# Nanobody design against a Cloeon dipterum C-type lectin domain

Target, from a C-type lectin domain-containing protein of Cloeon dipterum: MRILLVALFLGIVSADADTNLIVSQLAKKLQCEPNPLNLTTLANGKKYFFSAFEVDWYEARRFCESNKMQLAAPKTVEELALFFEETKKVTSPEASWWVWAMAASAGGRESGEFWWGDGEVLAQNSALWSGGDPNDAKKGKNVCVYVNNQANEKLRDYSCAEIQRFICQLPEYCY

Starting nanobody (VHH): QVQLVESGGGLVQPGRSLRLSCAASGYDFEDYRMAWYRQAPGKQRELVASIKGDGIIGYADSVKGRFTISRDNGKNTVYLQMNSLKPEDTAVYYCNVGSTRYWGQGTQVTVSS

Folding the sequences together gives this model.
Amino acid sequence: MRILLVALFLGIVSADADTNLIVSQLAKKLQCEPNPLNLTTLANGKKYFFSAFEVDWYEARRFCESNKMQLAAPKTVEELALFFEETKKVTSPEASWWVWAMAASAGGRESGEFWWGDGEVLAQNSALWSGGDPNDAKKGKNVCVYVNNQANEKLRDYSCAEIQRFICQLPEYCY
Amino acid sequence: QVQLVESGGGLVQPGRSLRLSCAASGYDFEDYRMAWYRQAPGKQRELVASIKGDGIIGYADSVKGRFTISRDNGKNTVYLQMNSLKPEDTAVYYCNVGSTRYWGQGTQVTVSS
Repeated sequence: MRILLVALFLGIVSADADTNLIVSQLAKKLQCEPNPLNLTTLANGKKYFFSAFEVDWYEARRFCESNKMQLAAPKTVEELALFFEETKKVTSPEASWWVWAMAASAGGRESGEFWWGDGEVLAQNSALWSGGDPNDAKKGKNVCVYVNNQANEKLRDYSCAEIQRFICQLPEYCY
Repeated sequence: QVQLVESGGGLVQPGRSLRLSCAASGYDFEDYRMAWYRQAPGKQRELVASIKGDGIIGYADSVKGRFTISRDNGKNTVYLQMNSLKPEDTAVYYCNVGSTRYWGQGTQVTVSS
């Protein structure tokens, strides 16, 4: 109903190309409307939600998505450094945050290959991994990726069932 | 059903040692961070030490150098070795898994002359 009302207001009556452009722009605005969560803007200009509560990786993903966000995907050393700087502000002796990558360890003998949530490969020899990681692949269990406020500016892997904090980000198309 | 059973608490004099144990069941023990918390009368429950299966260990500043957390995945047990005990360590000590979700019943540690 909102899409139709805006199309009528703009004097665009055709369901052709002009209506498709308006619908696309309205969908983007609705998807990226002010978020009810208290977001943190980091030095890269991106907006994130750093949770203060803990859930498993699947609940974390669902929480981000239900708030028009996605789990964060820190694909660069620079973004990881920003995350580490922000998470060090937490005074807990140890705290960890889920990010948007995992490896399925199904009984189908998957190699423990890691993937970002958008389908891009996270190579096992990536410079983003902490030394010695990934090292928690288990037969029949999924392994998920996280960052930690105590260790270093790197990715780590652990059981997806673990209860941890998490980081959401706005989707890339919102920028 | 997750069950956590603490043991090893007691009354000891300052400077002495105690070793707490927590036997865990009802879940895949090695997949989860295990923690010890404590709660003194009139105070909030506080994290004392934590240990993940991937090698991450954390200690509260008040216990660093005196307490050691460890785990035995073969026995589904987490331990807290408490050395050089002080009266300020007097509290009920709780074993924990799943962040704030699952707790044992607690074991009393009293450090008094």

The site combines the target's strand residues Tyr146, Arg156 and Tyr158 with surrounding loops that carry Glu94, Lys138, Lys141 and Glu162. The nanobody reaches it mainly through CDR1 and CDR2. Numbering is sequential along each chain and follows no antibody scheme.

All structures are models, and every gain, loss or preservation of binding is computed rather than measured. Each variant adds one nanobody mutation to the parent, the best design up to that point.

## 1. D31L

Replacing Asp31 in CDR1 with leucine makes predicted binding much weaker. The aspartate forms salt bridges with the target's Lys138 and Lys141 and rests against its Ser159. The variant cannot be placed reliably on the target, probably because leucine offers those lysines no opposite charge. The starting design remains the parent.

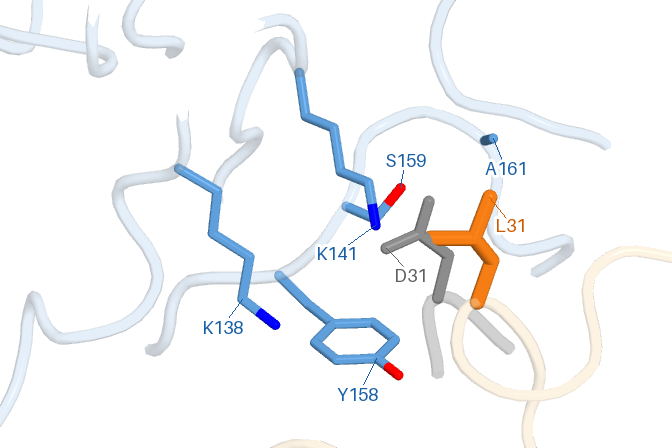
D31L near target Lys138, Lys141 and Ser159, with the old side chain gray, the new one orange and target residues blue. The close-ups each come from a single predicted structure, whose polar contacts are dashed; only those that persist from model to model count as bonds in the text.

## 2. R33K

With lysine for Arg33 in CDR1, computed binding goes up. Both residues make a salt bridge with the target's Glu94 and a backbone hydrogen bond to its Glu162, so the contacts do not explain the gain. The slimmer lysine may simply fit more easily. R33K is carried forward.

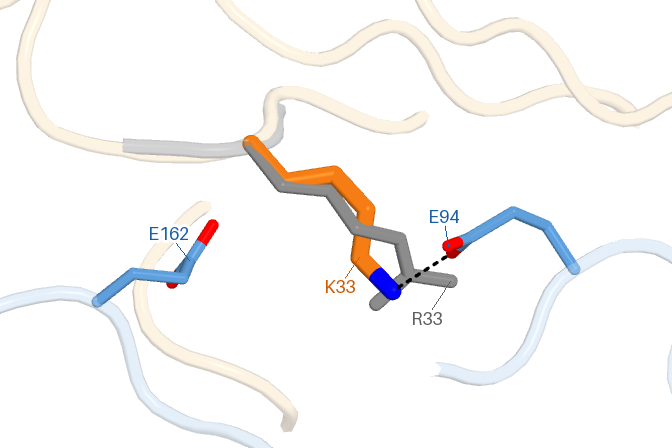
R33K with target Glu94 and Glu162.

## 3. D31W

Tryptophan at CDR1 position 31 is computed to be highly unfavorable. It spreads over the target's Asp136, Lys138, Lys141, Val143 and Ser159 and makes a backbone hydrogen bond to Tyr158, but the aspartate's salt bridges are gone.

Nearby contacts also rearrange. Nanobody Glu30 and Lys52 lose their contacts with target Tyr158, Lys33 moves its backbone hydrogen bond from Glu162 to Tyr158, and Ile56 meets Tyr146. Together with D31L, this suggests that hydrophobic surface cannot replace the negative charge. Asp31 stays.

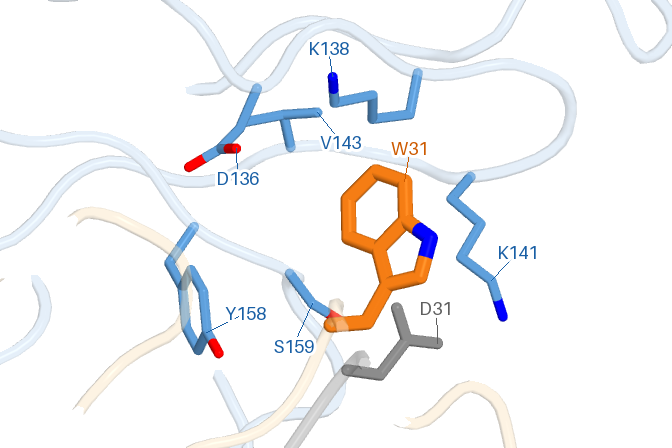
D31W among target Asp136, Lys138, Lys141, Val143, Tyr158 and Ser159.

## 4. S99Y

Changing Ser99 in CDR3 to tyrosine is predicted to be severely damaging. The serine sits against the target's Glu54 and hydrogen-bonds to it, while the variant has no dependable binding arrangement. Tyrosine also has a hydroxyl, but its ring probably holds that group too far out. Serine is kept.

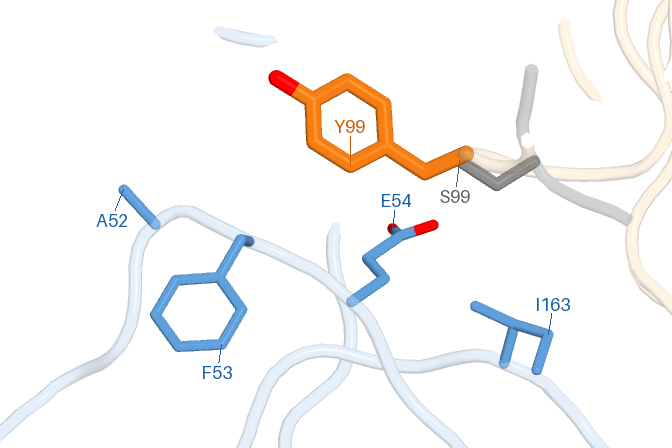
S99Y near target Phe53, Glu54 and Ile163.

## 5. G53D

When Gly53 in CDR2 becomes aspartate, the modelled interaction gets much weaker. The glycine makes a backbone hydrogen bond to the target's Tyr158, and the variant's position on the target is uncertain. A side chain may obstruct this close approach or strain a turn that suits glycine. The parent is unchanged.

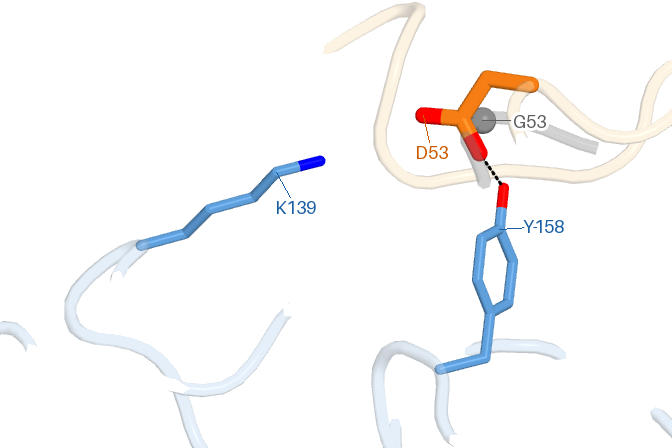
G53D with target Lys139 and Tyr158.

## 6. K33N

Asparagine in place of CDR1 Lys33 sends computed binding sharply down. The lysine pairs with the target's Glu94 and bonds through the backbone to Glu162, but the variant yields no trustworthy complex. Since arginine and lysine both make the salt bridge, asparagine probably lacks the necessary charge and reach. Lys33 is retained.

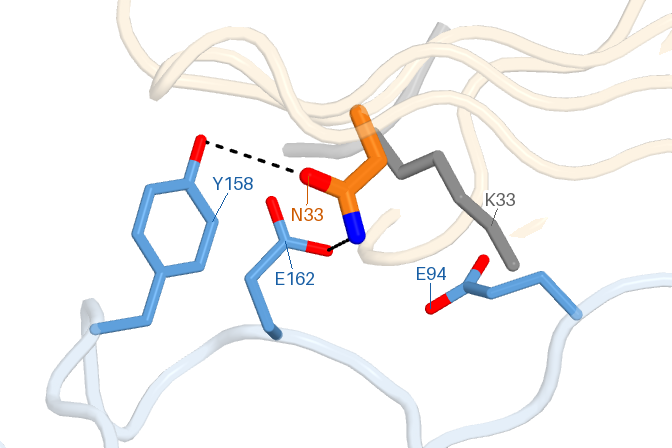
K33N with target Glu94, Tyr158 and Glu162.

## 7. Y59W

Exchanging Tyr59 in CDR2 for tryptophan is computed to be unfavorable. Tyrosine only grazes the target's Pro93, and tryptophan brushes Pro93 and Gln150. Nanobody Glu30 even gains a salt bridge with target Lys138, so the contacts leave the decline unexplained. The mutation is dropped.

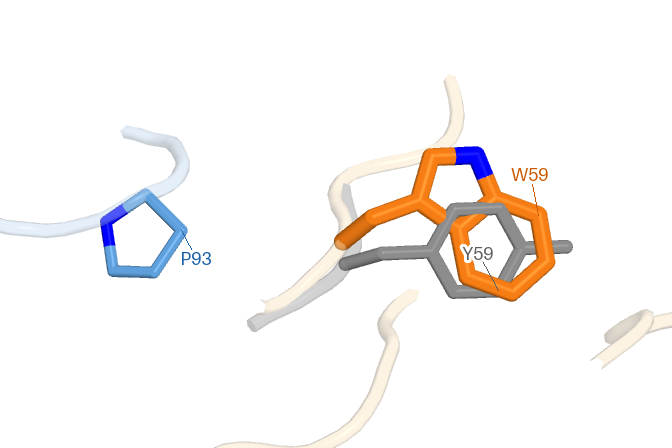
Y59W beside target Pro93.

## 8. S99M

With methionine at CDR3 position 99, predicted binding is far weaker, and no reliable placement emerges. Methionine cannot reproduce the serine hydroxyl's hydrogen bond to the target's Glu54. As both a rigid ring and a flexible chain fare badly here, the position appears to suit a small polar residue. Ser99 remains.

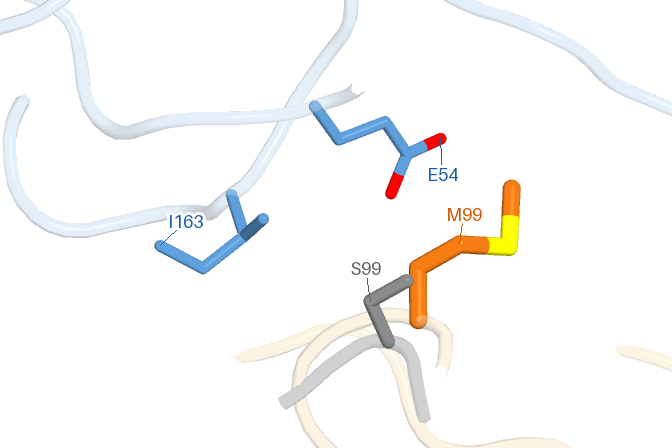
S99M with target Glu54 and Ile163.

## 9. G58L

Leucine for Gly58 in CDR2 is predicted to be very damaging. The glycine makes only glancing contact with the target's Pro93 and Glu94, yet the variant has no well-defined bound position. The glycine's value may lie in leaving room for that target loop. The parent stands.

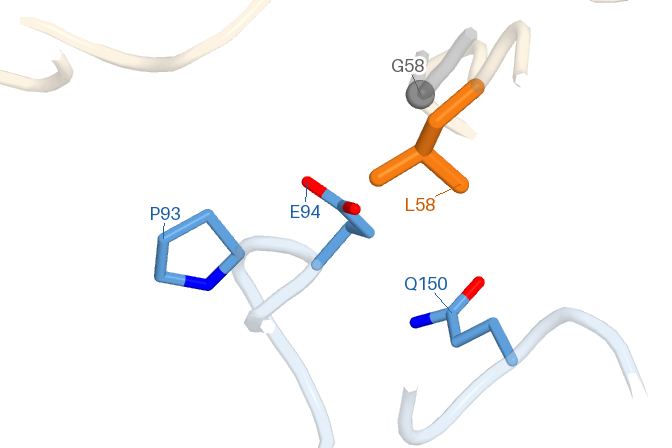
G58L near target Pro93, Glu94 and Gln150.

## 10. K52Y

Computed binding goes down steeply when CDR2 Lys52 becomes tyrosine. The lysine lies along the target's Tyr146 and Tyr158 and hydrogen-bonds to its Gln164. The variant cannot be positioned with any certainty. A rigid, neutral ring probably cannot thread between these residues as lysine does, and it removes a positive charge near target Glu94. Lys52 is kept.

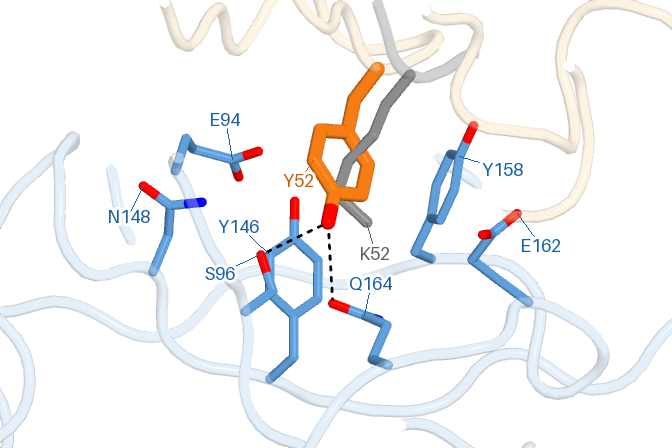
K52Y among target Glu94, Tyr146, Tyr158 and Gln164.

## 11. G58V

Valine at CDR2 position 58 is computed to be strongly unfavorable. Glycine's light contact with the target's Pro93 and Glu94 again gives way to an unreliable model of the complex. Valine is smaller than leucine, so even a modest branched side chain seems to crowd the site or disturb the nanobody backbone. Gly58 stays.

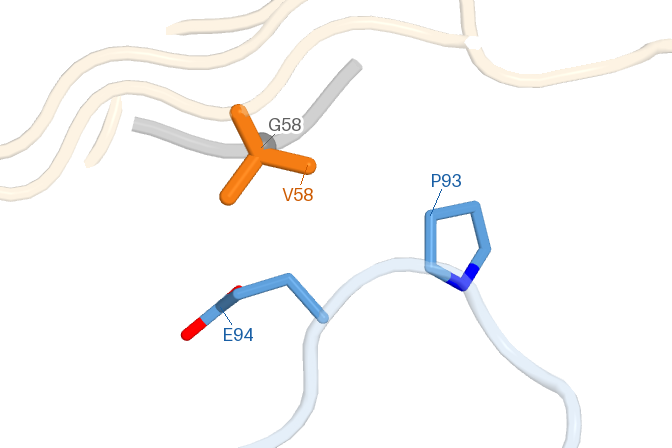
G58V beside target Pro93 and Glu94.

## 12. I56L

Swapping Ile56 in CDR2 for leucine is predicted to be advantageous. Leucine keeps isoleucine's contacts with the target's Glu94 and Arg156 and also reaches its Tyr146. Nanobody Lys52 gains a salt bridge with Glu94, and nanobody Ile57 gains a backbone hydrogen bond to target Gln150.

The two side chains are the same size, but leucine branches farther from the backbone, which may let CDR2 settle more snugly. The parent now carries R33K and I56L.

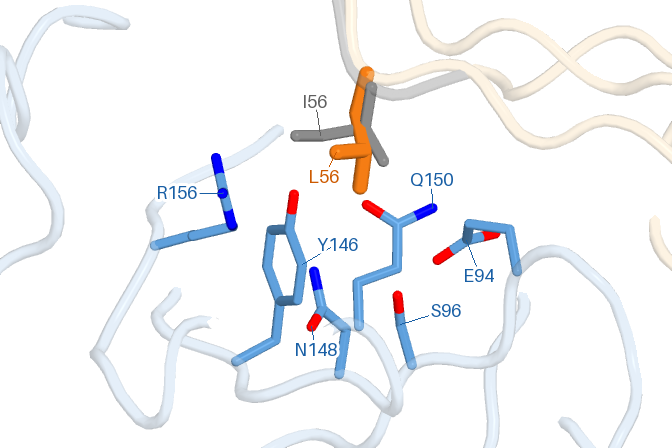
I56L with target Glu94, Tyr146, Gln150 and Arg156.

## 13. L56G

Cutting CDR2 Leu56 back to glycine makes the modelled interaction far weaker. The side chain that nestles against the target's Glu94, Tyr146 and Arg156 is gone, and the variant finds no convincing placement. An unfilled space and a looser loop are plausible causes. Leucine is retained.

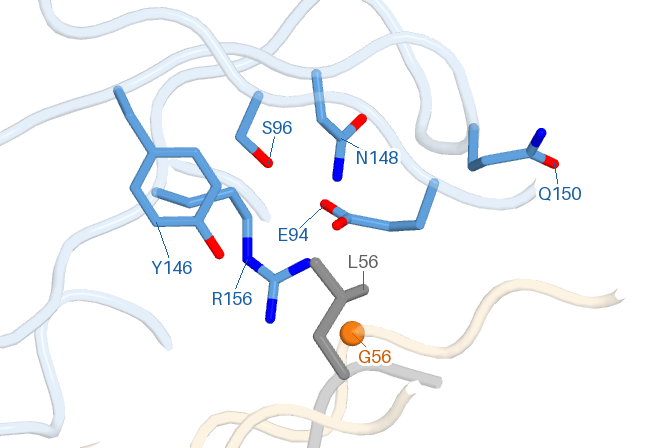
L56G with target Glu94, Tyr146 and Arg156.

## 14. D54Y

Predicted binding is much weaker with tyrosine for Asp54 in CDR2. The aspartate hydrogen-bonds to the target's Tyr146 and leans on Tyr158, although it lies close to the similarly charged Asp136. Tyrosine removes that charge and still meets Tyr158, adding a backbone hydrogen bond to it, but loses the bond to Tyr146.

It instead hydrogen-bonds to target Ser96 and Gln164, the partners of nanobody Lys52 in the starting design. This suggests a shifted, less favorable binding arrangement. Asp54 remains.

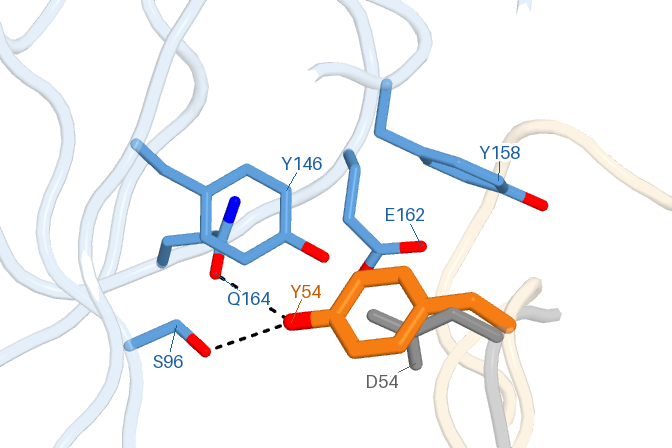
D54Y with target Ser96, Tyr146, Tyr158 and Gln164, the old binder superimposed on the new pose.

## 15. G53H

Histidine at CDR2 position 53 is predicted to be highly damaging. The parent's glycine backbone bonds to the target's Tyr158, whereas the variant gives no credible complex. Aspartate and histidine differ in charge and shape, so their shared result points to limited space or a need for glycine's flexibility. Gly53 is kept.

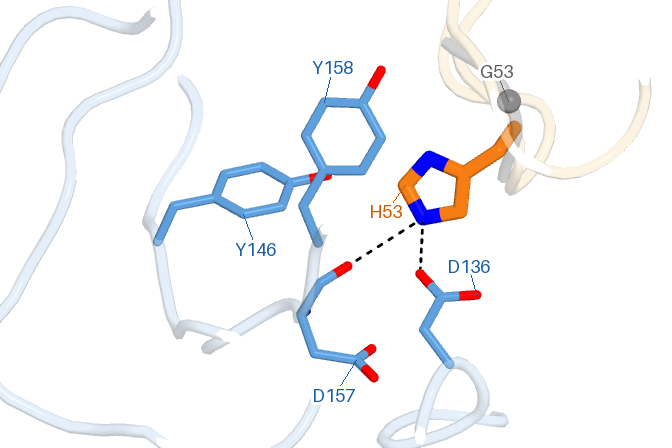
G53H near target Asp136, Tyr146, Asp157 and Tyr158.

## 16. L56F

With phenylalanine for CDR2 Leu56, computed binding goes down. The ring still touches the target's Glu94 and Arg156 but contacts Asn148 instead of Tyr146. Nanobody Ile57 loses its backbone hydrogen bond to target Gln150, and nanobody Ser99 loses contact with target Ile163. The larger, flat side chain probably nudges the nanobody out of its closer fit. Leu56 stays.

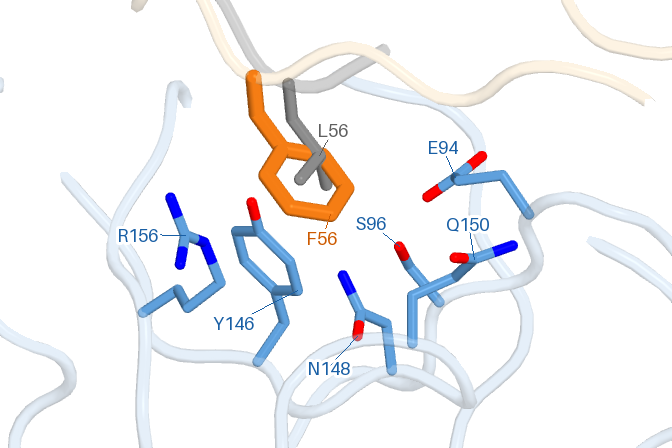
L56F with target Glu94, Tyr146, Asn148 and Arg156.

## The best design

The best design combines R33K and I56L. Its predicted binding is much stronger than that of the starting nanobody, and its interface is modelled with confidence.

Final nanobody: QVQLVESGGGLVQPGRSLRLSCAASGYDFEDYKMAWYRQAPGKQRELVASIKGDGLIGYADSVKGRFTISRDNGKNTVYLQMNSLKPEDTAVYYCNVGSTRYWGQGTQVTVSS

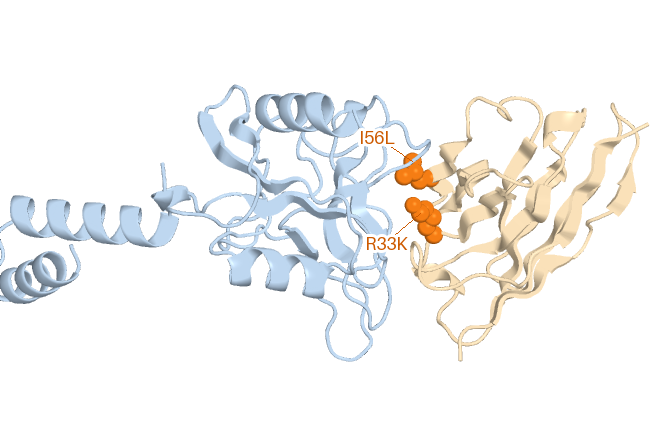
The final complex, with the target pale blue, the nanobody pale orange and the side chains that differ from the start as orange spheres.

## What the target wants from a binder

The predictions favor matched charges: nanobody Asp31 against the target's Lys138 and Lys141, and nanobody Lys33 and Lys52 against its Glu94. They favor a medium-sized aliphatic side chain at position 56, beside target Glu94, Tyr146 and Arg156, where leucine leads isoleucine and phenylalanine and is far ahead of glycine.

Small residues are preferred at several other nanobody positions: Gly53 against target Tyr158, Gly58 beside Pro93, Asp54 bonding to Tyr146 and Ser99 bonding to Glu54. The predictions argue against removing paired charges, adding side chains at these glycines or introducing larger aromatic residues, even when they bring new contacts. Both computed gains come from conservative mutations that keep a residue's chemistry and adjust its shape.